Designing a nanobody against the toxin CcdB

A tryptophan set among the strands of CcdB marks the site studied here, which also takes in nearby loops and the end of the chain. The target is the CcdB toxin from Burkholderiales, and the binder is a nanobody. Every structure and binding effect below comes from computation; none has been measured in a laboratory.

Target sequence: MAQFDVYTNPMADQRARIPYWLDLQSDHIAQLGSRVIIPLRTLSSMGPRIDGLQPLVTVGQQELCADVPSVASFPARLLKTPHSSIATQRHDLIAALDYLLSGF

Starting nanobody: QVQLAESGGGLVQPGGSLRLSCSASGGTFDFNFSGWYRQAPGKQRELVASILELGGVITNYADSVKGRFTISRDNVEKRVYLEMNNLKPEDTAVYYCNAHSFADGYWGQGTQVTVSS

A model of the two together, with the target as the first chain:
Amino acid sequence: MAQFDVYTNPMADQRARIPYWLDLQSDHIAQLGSRVIIPLRTLSSMGPRIDGLQPLVTVGQQELCADVPSVASFPARLLKTPHSSIATQRHDLIAALDYLLSGF
Amino acid sequence: QVQLAESGGGLVQPGGSLRLSCSASGGTFDFNFSGWYRQAPGKQRELVASILELGGVITNYADSVKGRFTISRDNVEKRVYLEMNNLKPEDTAVYYCNAHSFADGYWGQGTQVTVSS
């Protein structure tokens, strides 16, 4: 598992609204039993996005909302084989985290 | 279904104070992120203050309100507050409560704050 790996949401009943989980945890903290996760939401399942905090990302050919304010911690054992990685889209994701944590 | 409700808005003179409150109905106020946003006529909605509980508590404020506004959360009363002191005419706006759990995010309908002599 690596930072910006994308996993199919392990909670099957949520997948229509939240198809994927995004792993934001640094690769340097591998001994922790948990990962910092944000949901990747379908645009149809949410209201207006907050510019800068909820960037758009693409997984395969699907455009999703990276809902950074909904960040949470989960046990690492819930994360199996990654579906893909969006590390190439890291710039907007890091900017959104910086906005969340630092204010502006 | 969870609904957020703001209260405590109103008309106040410059230099005055107000305390905004946000609560949830149709569920519990059990969110990792809570924030206060505001929107003045003709302007974009902006973050005023936020409180994030991720292992610890992190608060952030817009530069324009630092030192005057305080966000807090009361886990007994299940509310989020915005204490607003030394209010200025430029603080006039509709103030919105926003909160997110991992699965869901919500907005309140807003409460008007007007600062005028």
């Amino acid at each position: 598992m690596a930072q910006f790996d994308v996993y199919t949401n392990p909670m099957a009943d949520q997948r229509a609204r939240i198809p994927y989980w995004l792993d934001l945890q640094s690769d340097h903290i591998a001994q922790l039993g948990s990962r910092v996760i944000i949901p990747l939401r379908t645009l149809s399942s949410m209201g207006p996005r907050i510019d800068g905090l909820q960037p758009l990302v693409t997984v395969g050919q699907q455009e999703l909302c990276a809902d950074v304010p909904s960040v949470a911690s989960f046990p690492a054992r819930l994360l199996k084989t990654p579906h893909s990685s969006i590390a190439t889209q890291r710039h907007d994701l890091i900017a959104a985290l910086d906005y969340l944590l630092s204010g502006f | 279904q969870v609904q957020l409700a703001e209260s405590g808005g109103g008309l106040v003179q410059p230099g005055g104070s107000l305390r905004l409150s946000c609560s949830a109905s149709g569920g519990t106020f059990d969110f990792n992120f809570s924030g206060w946003y505001r929107q003045a006529p003709g302007k974009q909605r902006e973050l005023v203050a936020s409180i994030l509980e991720l292992g610890g508590v992190i608060t952030n404020y817009a530069d324009s309100v630092k030192g005057r506004f305080t966000i807090s959360r009361d886990n007994v009363e299940k509310r989020v507050y915005l204490e607003m002191n030394n209010l200025k005419p430029e603080d006039t706006a509709v103030y919105y409560c926003n909160a997110h759990s991992f699965a869901d995010g919500y907005w309140g309908q807003g409460t008007q704050v007007t600062v005028s002599s």

Residues are numbered sequentially along each chain, not by an antibody scheme. Swaps are always in the binder, and each variant is built on and compared with the parent, the best design so far.

1. How does L54->E alter the interaction? Binder L54, in CDR2, rests against target V71 and A72. The predicted interaction is about the same, so the parent stays. The glutamate keeps A72 and trades V71 for a hydrogen bond to the backbone of target S73, perhaps an even exchange. Elsewhere, binder S50 meets target F104, and binder H100 hydrogen-bonds to target D67.

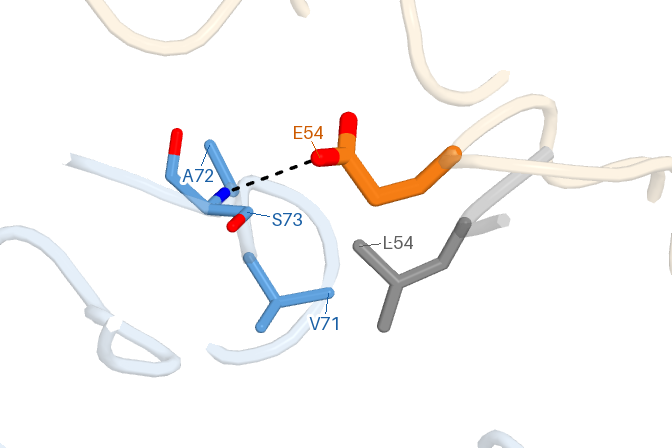
L54->E beside target V71, A72 and S73, with the old side chain gray, the new one orange and target residues blue. These views use one predicted model apiece and draw its polar contacts as dashes; the text follows the consensus of the predictions, so the two can differ.

2. Does F102->I affect binding? Binder F102, in CDR3, sits among target W21, I37, I38, P39, A72 and F74, while its backbone hydrogen-bonds to target R41. It seems to: predicted binding weakens, and the variant cannot be placed reliably on the target. Isoleucine is hydrophobic too, but its smaller, branched shape probably fills this pocket less well than a flat ring.

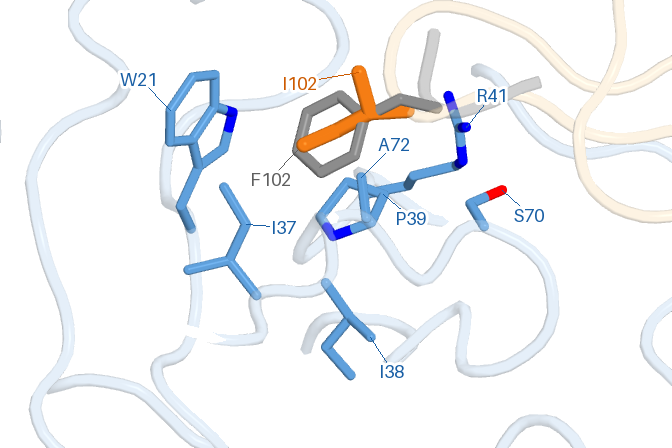
F102->I among target W21, I37, I38, P39 and A72.

3. Does F102->H, at the same ring beside target W21 and F74, improve, impair or maintain binding? It likely impairs it, by the prediction, and no dependable pose emerges. Histidine keeps a ring, but a smaller, polar one, whose nitrogens may find few partners in a hydrophobic pocket.

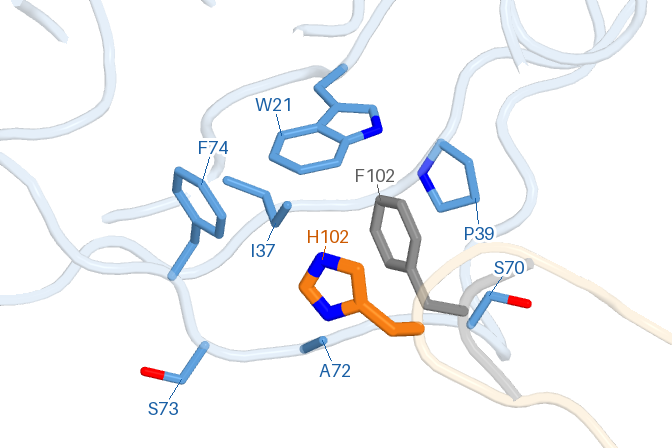
F102->H near target W21, I37, P39 and F74.

4. How does H100->Y + F102->Q rate as a modification? Binder H100, in CDR3, lies against target P69 and S70 and hydrogen-bonds to S70, while F102 occupies the pocket. The pair is predicted to be very harmful, leaving the binding mode uncertain. A polar amide in the pocket and a bulkier ring by S70 could each be costly; this variant cannot separate them.

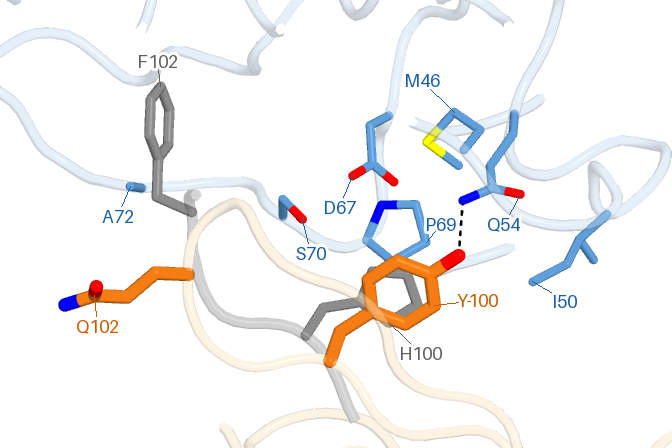
H100->Y + F102->Q with target D67, P69, S70 and A72.

5. Is the F33->L variant predicted to bind more strongly? Binder F33, in CDR1, touches target P69 and L100. No, it appears to bind more weakly, and its position on the target is unsettled. Aromatic rings stack well on proline, and leucine may be too small to span both residues.

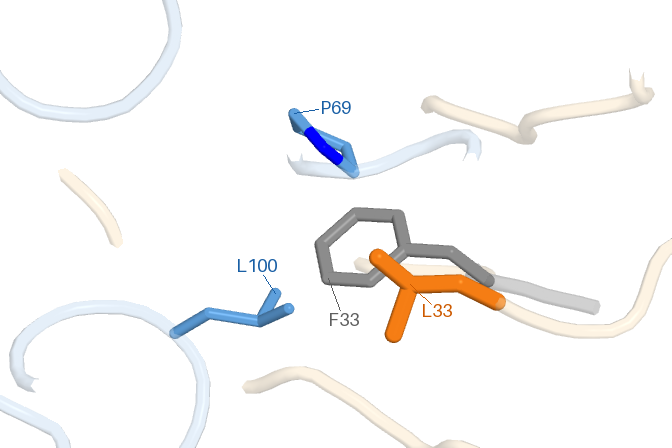
F33->L laid onto the parent's pose, beside target P69 and L100.

6. Is F102->L a favourable change? The phenylalanine it replaces lies against target W21, I37, P39 and their neighbours. No, it is predicted to be strongly unfavourable, with no trustworthy pose. As with isoleucine, hydrophobicity without the ring's size and shape seems insufficient.

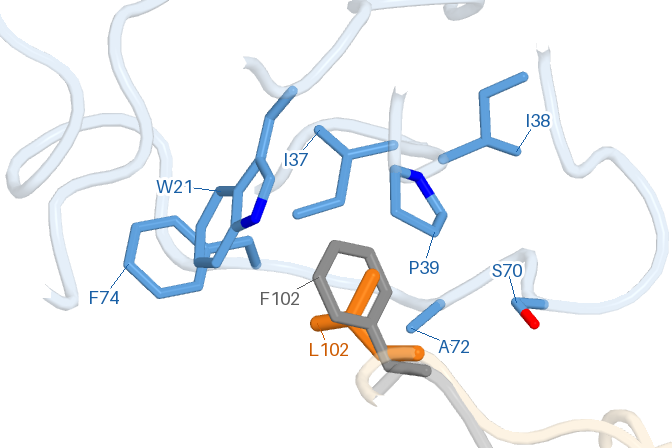
F102->L among target W21, I37, I38, P39 and F74.

7. What does L52->R do to the interaction? Binder L52, in CDR2, nestles against target V71 and L100. The modelled interaction is greatly diminished, and the variant finds no convincing placement. A long, charged side chain probably fits badly between these nonpolar residues and would be costly to bury.

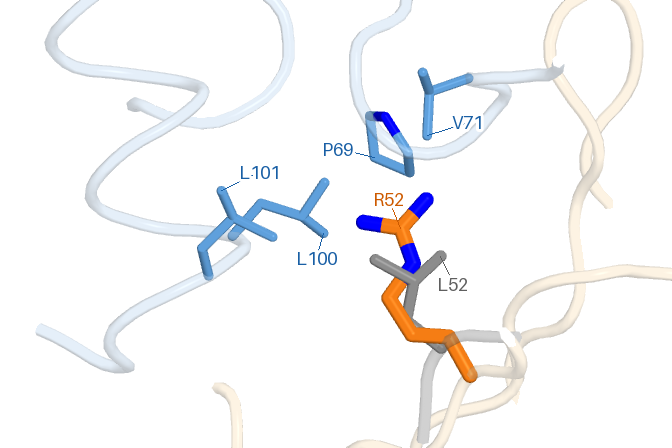
L52->R laid onto the parent's pose, near target P69, V71, L100 and L101.

8. Does L54->F + F102->Y affect binding? Binder L54 contacts target V71 and A72, and F102 lies in the pocket by target W21. It seems to: predicted binding weakens sharply, and the pose is unresolved. The tyrosine hydroxyl may lack room or a partner, or the new phenylalanine may crowd its neighbours; neither swap is tested alone.

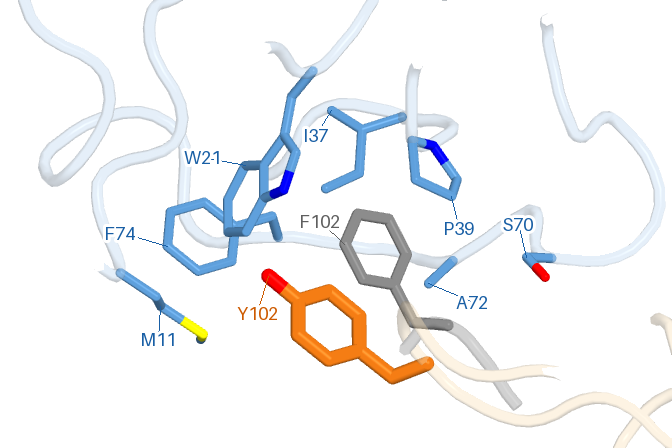
The F102->Y swap near target M11, W21, I37, P39 and F74.

9. Does S101->M + G105->L improve, impair or maintain binding? Both lie in CDR3, where the backbone of binder S101 hydrogen-bonds to target S70 and G105 only grazes target R41. The pair is predicted to improve binding greatly and becomes the parent. M101 keeps the backbone bond, and L105 now lies against target R41 and M46. Binder R45 gains contact with target P48, binder H100 bonds to target D67, and binder W107 leaves target I50. Leucine covering methionine and arginine's nonpolar stem is a plausible reason, though the credit belongs to the pair.

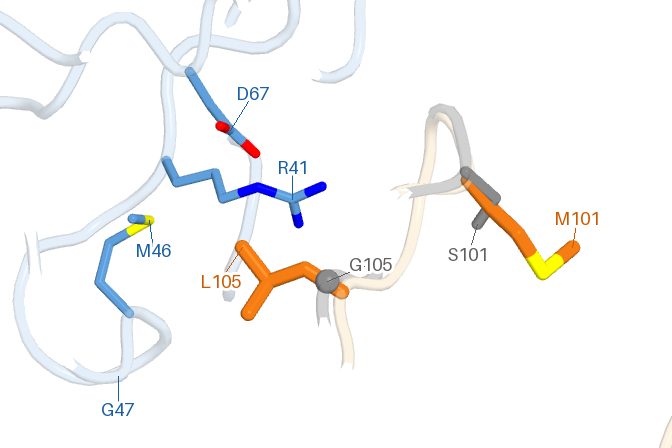
S101->M + G105->L near target R41, M46, G47 and D67.

10. How does L52->I rate? In this parent, binder L52 leans on target L100. It is predicted to be very harmful. Isoleucine still touches L100, but binder N60 loses its hydrogen bond to the backbone of target L101. Branching closer to the backbone may shift CDR2 and the framework beside it, suggesting that shape matters here as well as hydrophobicity.

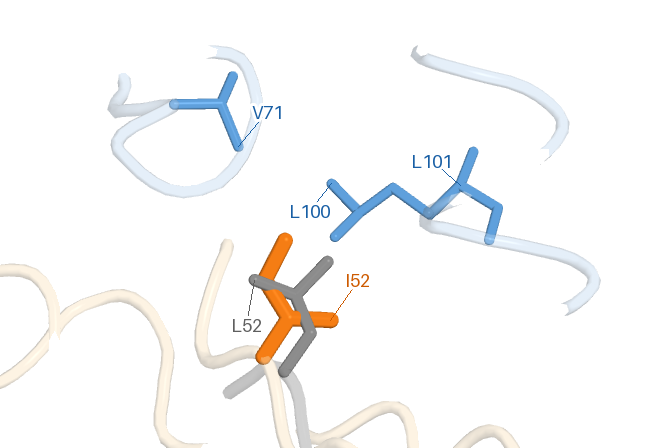
L52->I beside target V71, L100 and L101.

11. Is the F102->I + L105->G variant predicted to bind more strongly? Binder F102 holds the pocket by target W21, and L105 covers target R41 and M46. No, it appears to bind far more weakly, without a reliable pose. Both swaps remove hydrophobic bulk. F102->I already fared poorly alone, so the share due to L105->G is unknown.

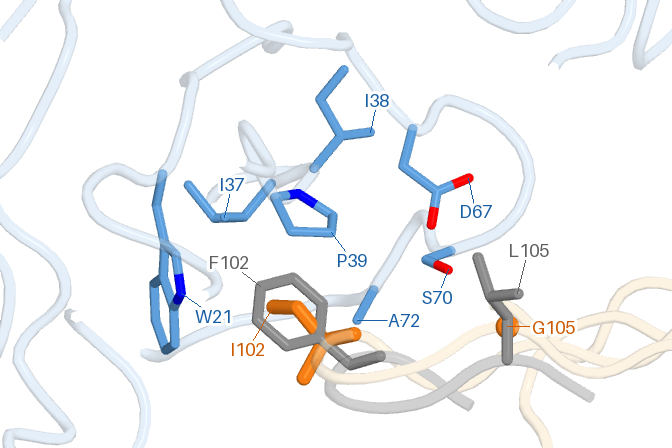
F102->I + L105->G with target W21, I37, P39, D67 and S70.

12. Is F102->L favourable in the present parent? The ring still touches target W21, I37, I38, P39, A72 and F74. No, it is predicted to be unfavourable, though less severely than before. This time a pose holds: leucine keeps the backbone bond to target R41, and the backbone of binder M101 also bonds to R41. But leucine misses target I38 and F74, which suggests that it underfills the pocket.

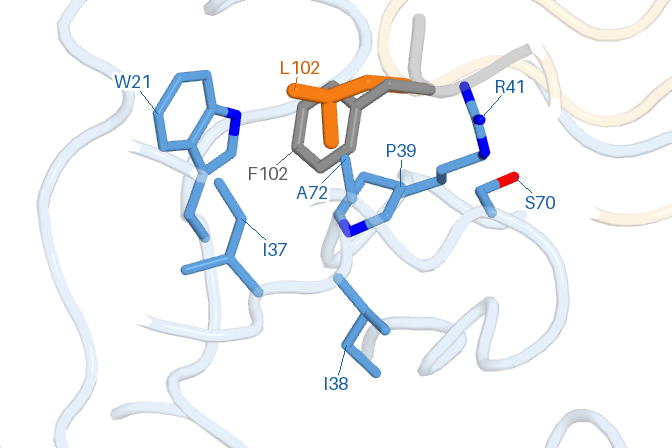
F102->L with target W21, I37, I38, P39 and R41.

13. How does L54->N alter the interaction? Binder L54 now rests on target V71. The predicted interaction is much diminished, and no clear binding mode remains. Since glutamate was tolerated in the earlier parent, polarity alone is an unlikely explanation. The shorter asparagine may give up leucine's packing without reaching a compensating hydrogen bond.

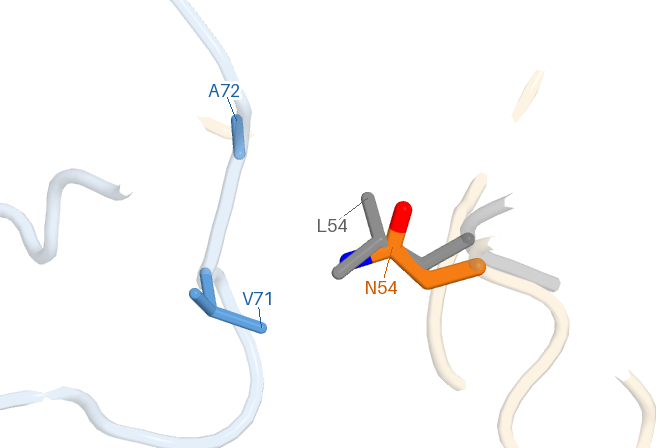
L54->N beside target V71 and A72.

14. Does M101->N affect binding? Binder M101 meets the target only through its backbone bond to S70. It seems to: predicted binding improves, and this variant becomes the parent. Asparagine makes the same bond, so the contacts do not explain the gain. It may suit the loop's shape or its exposure to water better.

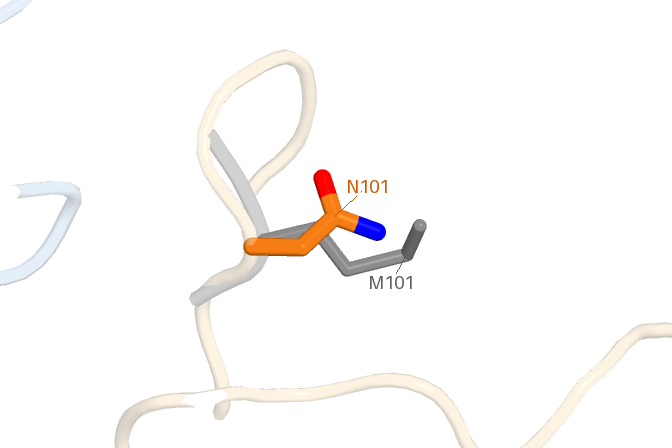
M101->N, with no target residue close enough to be drawn.

15. Does S34->L improve, impair or maintain binding? Binder S34, in CDR1, has no lasting contact with the target. The prediction is that it improves binding, and the swap is carried forward. Leucine makes no steady target contact either, so any benefit is probably indirect, perhaps from firmer packing within the nanobody beside F33.

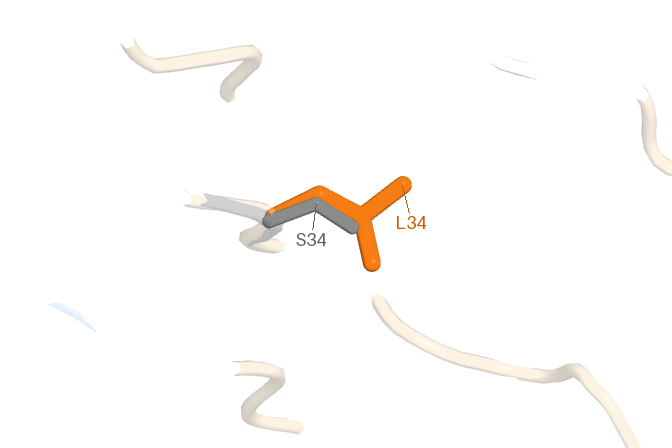
S34->L, with no target residue near enough to show.

16. How does N32->M rate? Binder N32, in CDR1, only brushes target V71 and A72 in this parent, although it hydrogen-bonded to the V71 backbone at the start. The swap is predicted to be very harmful. Methionine barely reaches V71, and the backbone of binder N101 gains a bond to target R41. However, binder L52 loses target V71, binder L54 loses target A72, and binder N60 loses its bond to target L101. The longer side chain may nudge CDR2 out of place.

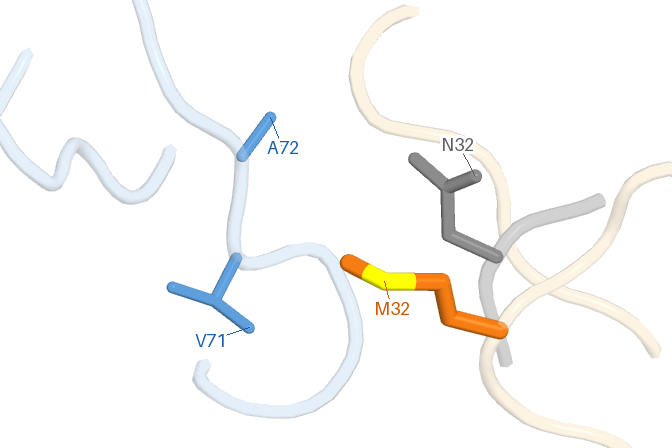
N32->M beside target V71 and A72.

17. Is the H100->Y variant predicted to bind more strongly? Binder H100 hydrogen-bonds to target D67 and S70 and lies against P69 and S70. No, it appears to bind much more weakly. Tyrosine touches all of these and hydrogen-bonds to target Q54, but loses both of histidine's bonds. The compact ring's nitrogens probably match D67 and S70 in a way that a more distant hydroxyl cannot.

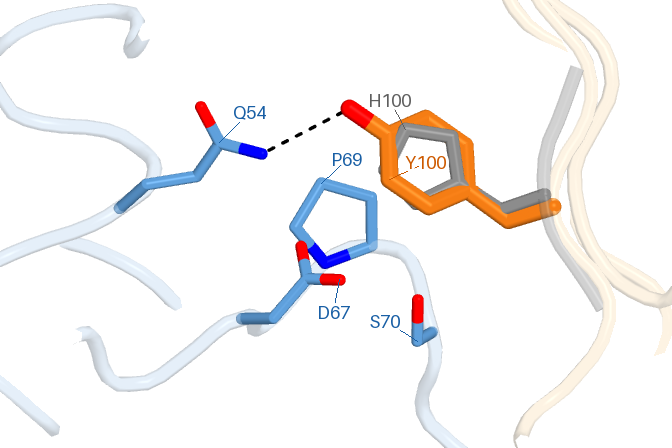
H100->Y among target Q54, D67, P69 and S70.

The best design overall is the one from variant 15, which differs from the start by S34->L + S101->N + G105->L. It is predicted to bind far better than the starting nanobody, and its interface is modelled with confidence.

Final nanobody: QVQLAESGGGLVQPGGSLRLSCSASGGTFDFNFLGWYRQAPGKQRELVASILELGGVITNYADSVKGRFTISRDNVEKRVYLEMNNLKPEDTAVYYCNAHNFADLYWGQGTQVTVSS

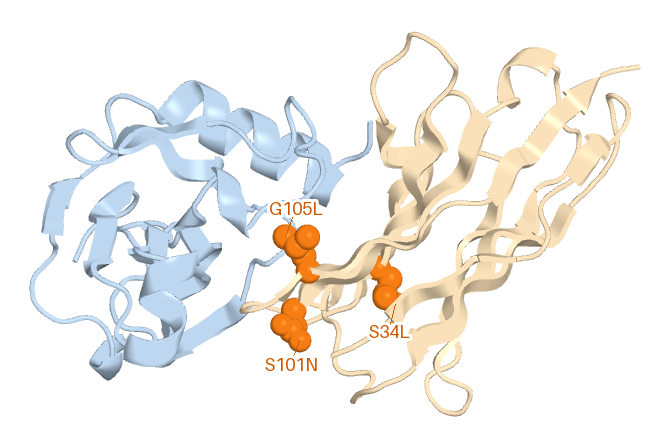
The whole final complex, with the target pale blue, the binder pale orange and the side chains that differ from the start as orange spheres.

The predictions favour phenylalanine at binder 102, filling the target pocket of W21, I37, I38, P39, A72 and F74. They also favour histidine at binder 100 for target D67 and S70, phenylalanine at binder 33 across target P69 and L100, and leucine at binder 52 against target V71 and L100. Binder 54 does well with leucine and tolerated glutamate. Leucine at binder 105, over target R41 and M46, belongs to the largest predicted gain, though it was never isolated. Asparagine at binder 101 and leucine at 34 appear to help without adding contacts.

Other modelled contacts were never tested by a swap. Binder D104 forms a salt bridge with target R17, binder N60 bonds to the backbone of target L100 and L101, and the nanobody framework covers target P48, I50 and F104.

The predictions argue against smaller or more polar side chains at binder 102, tyrosine at 100, leucine at 33, arginine or isoleucine at 52, asparagine at 54 and methionine at 32. Even swaps that look conservative can be costly where this target calls for a particular shape.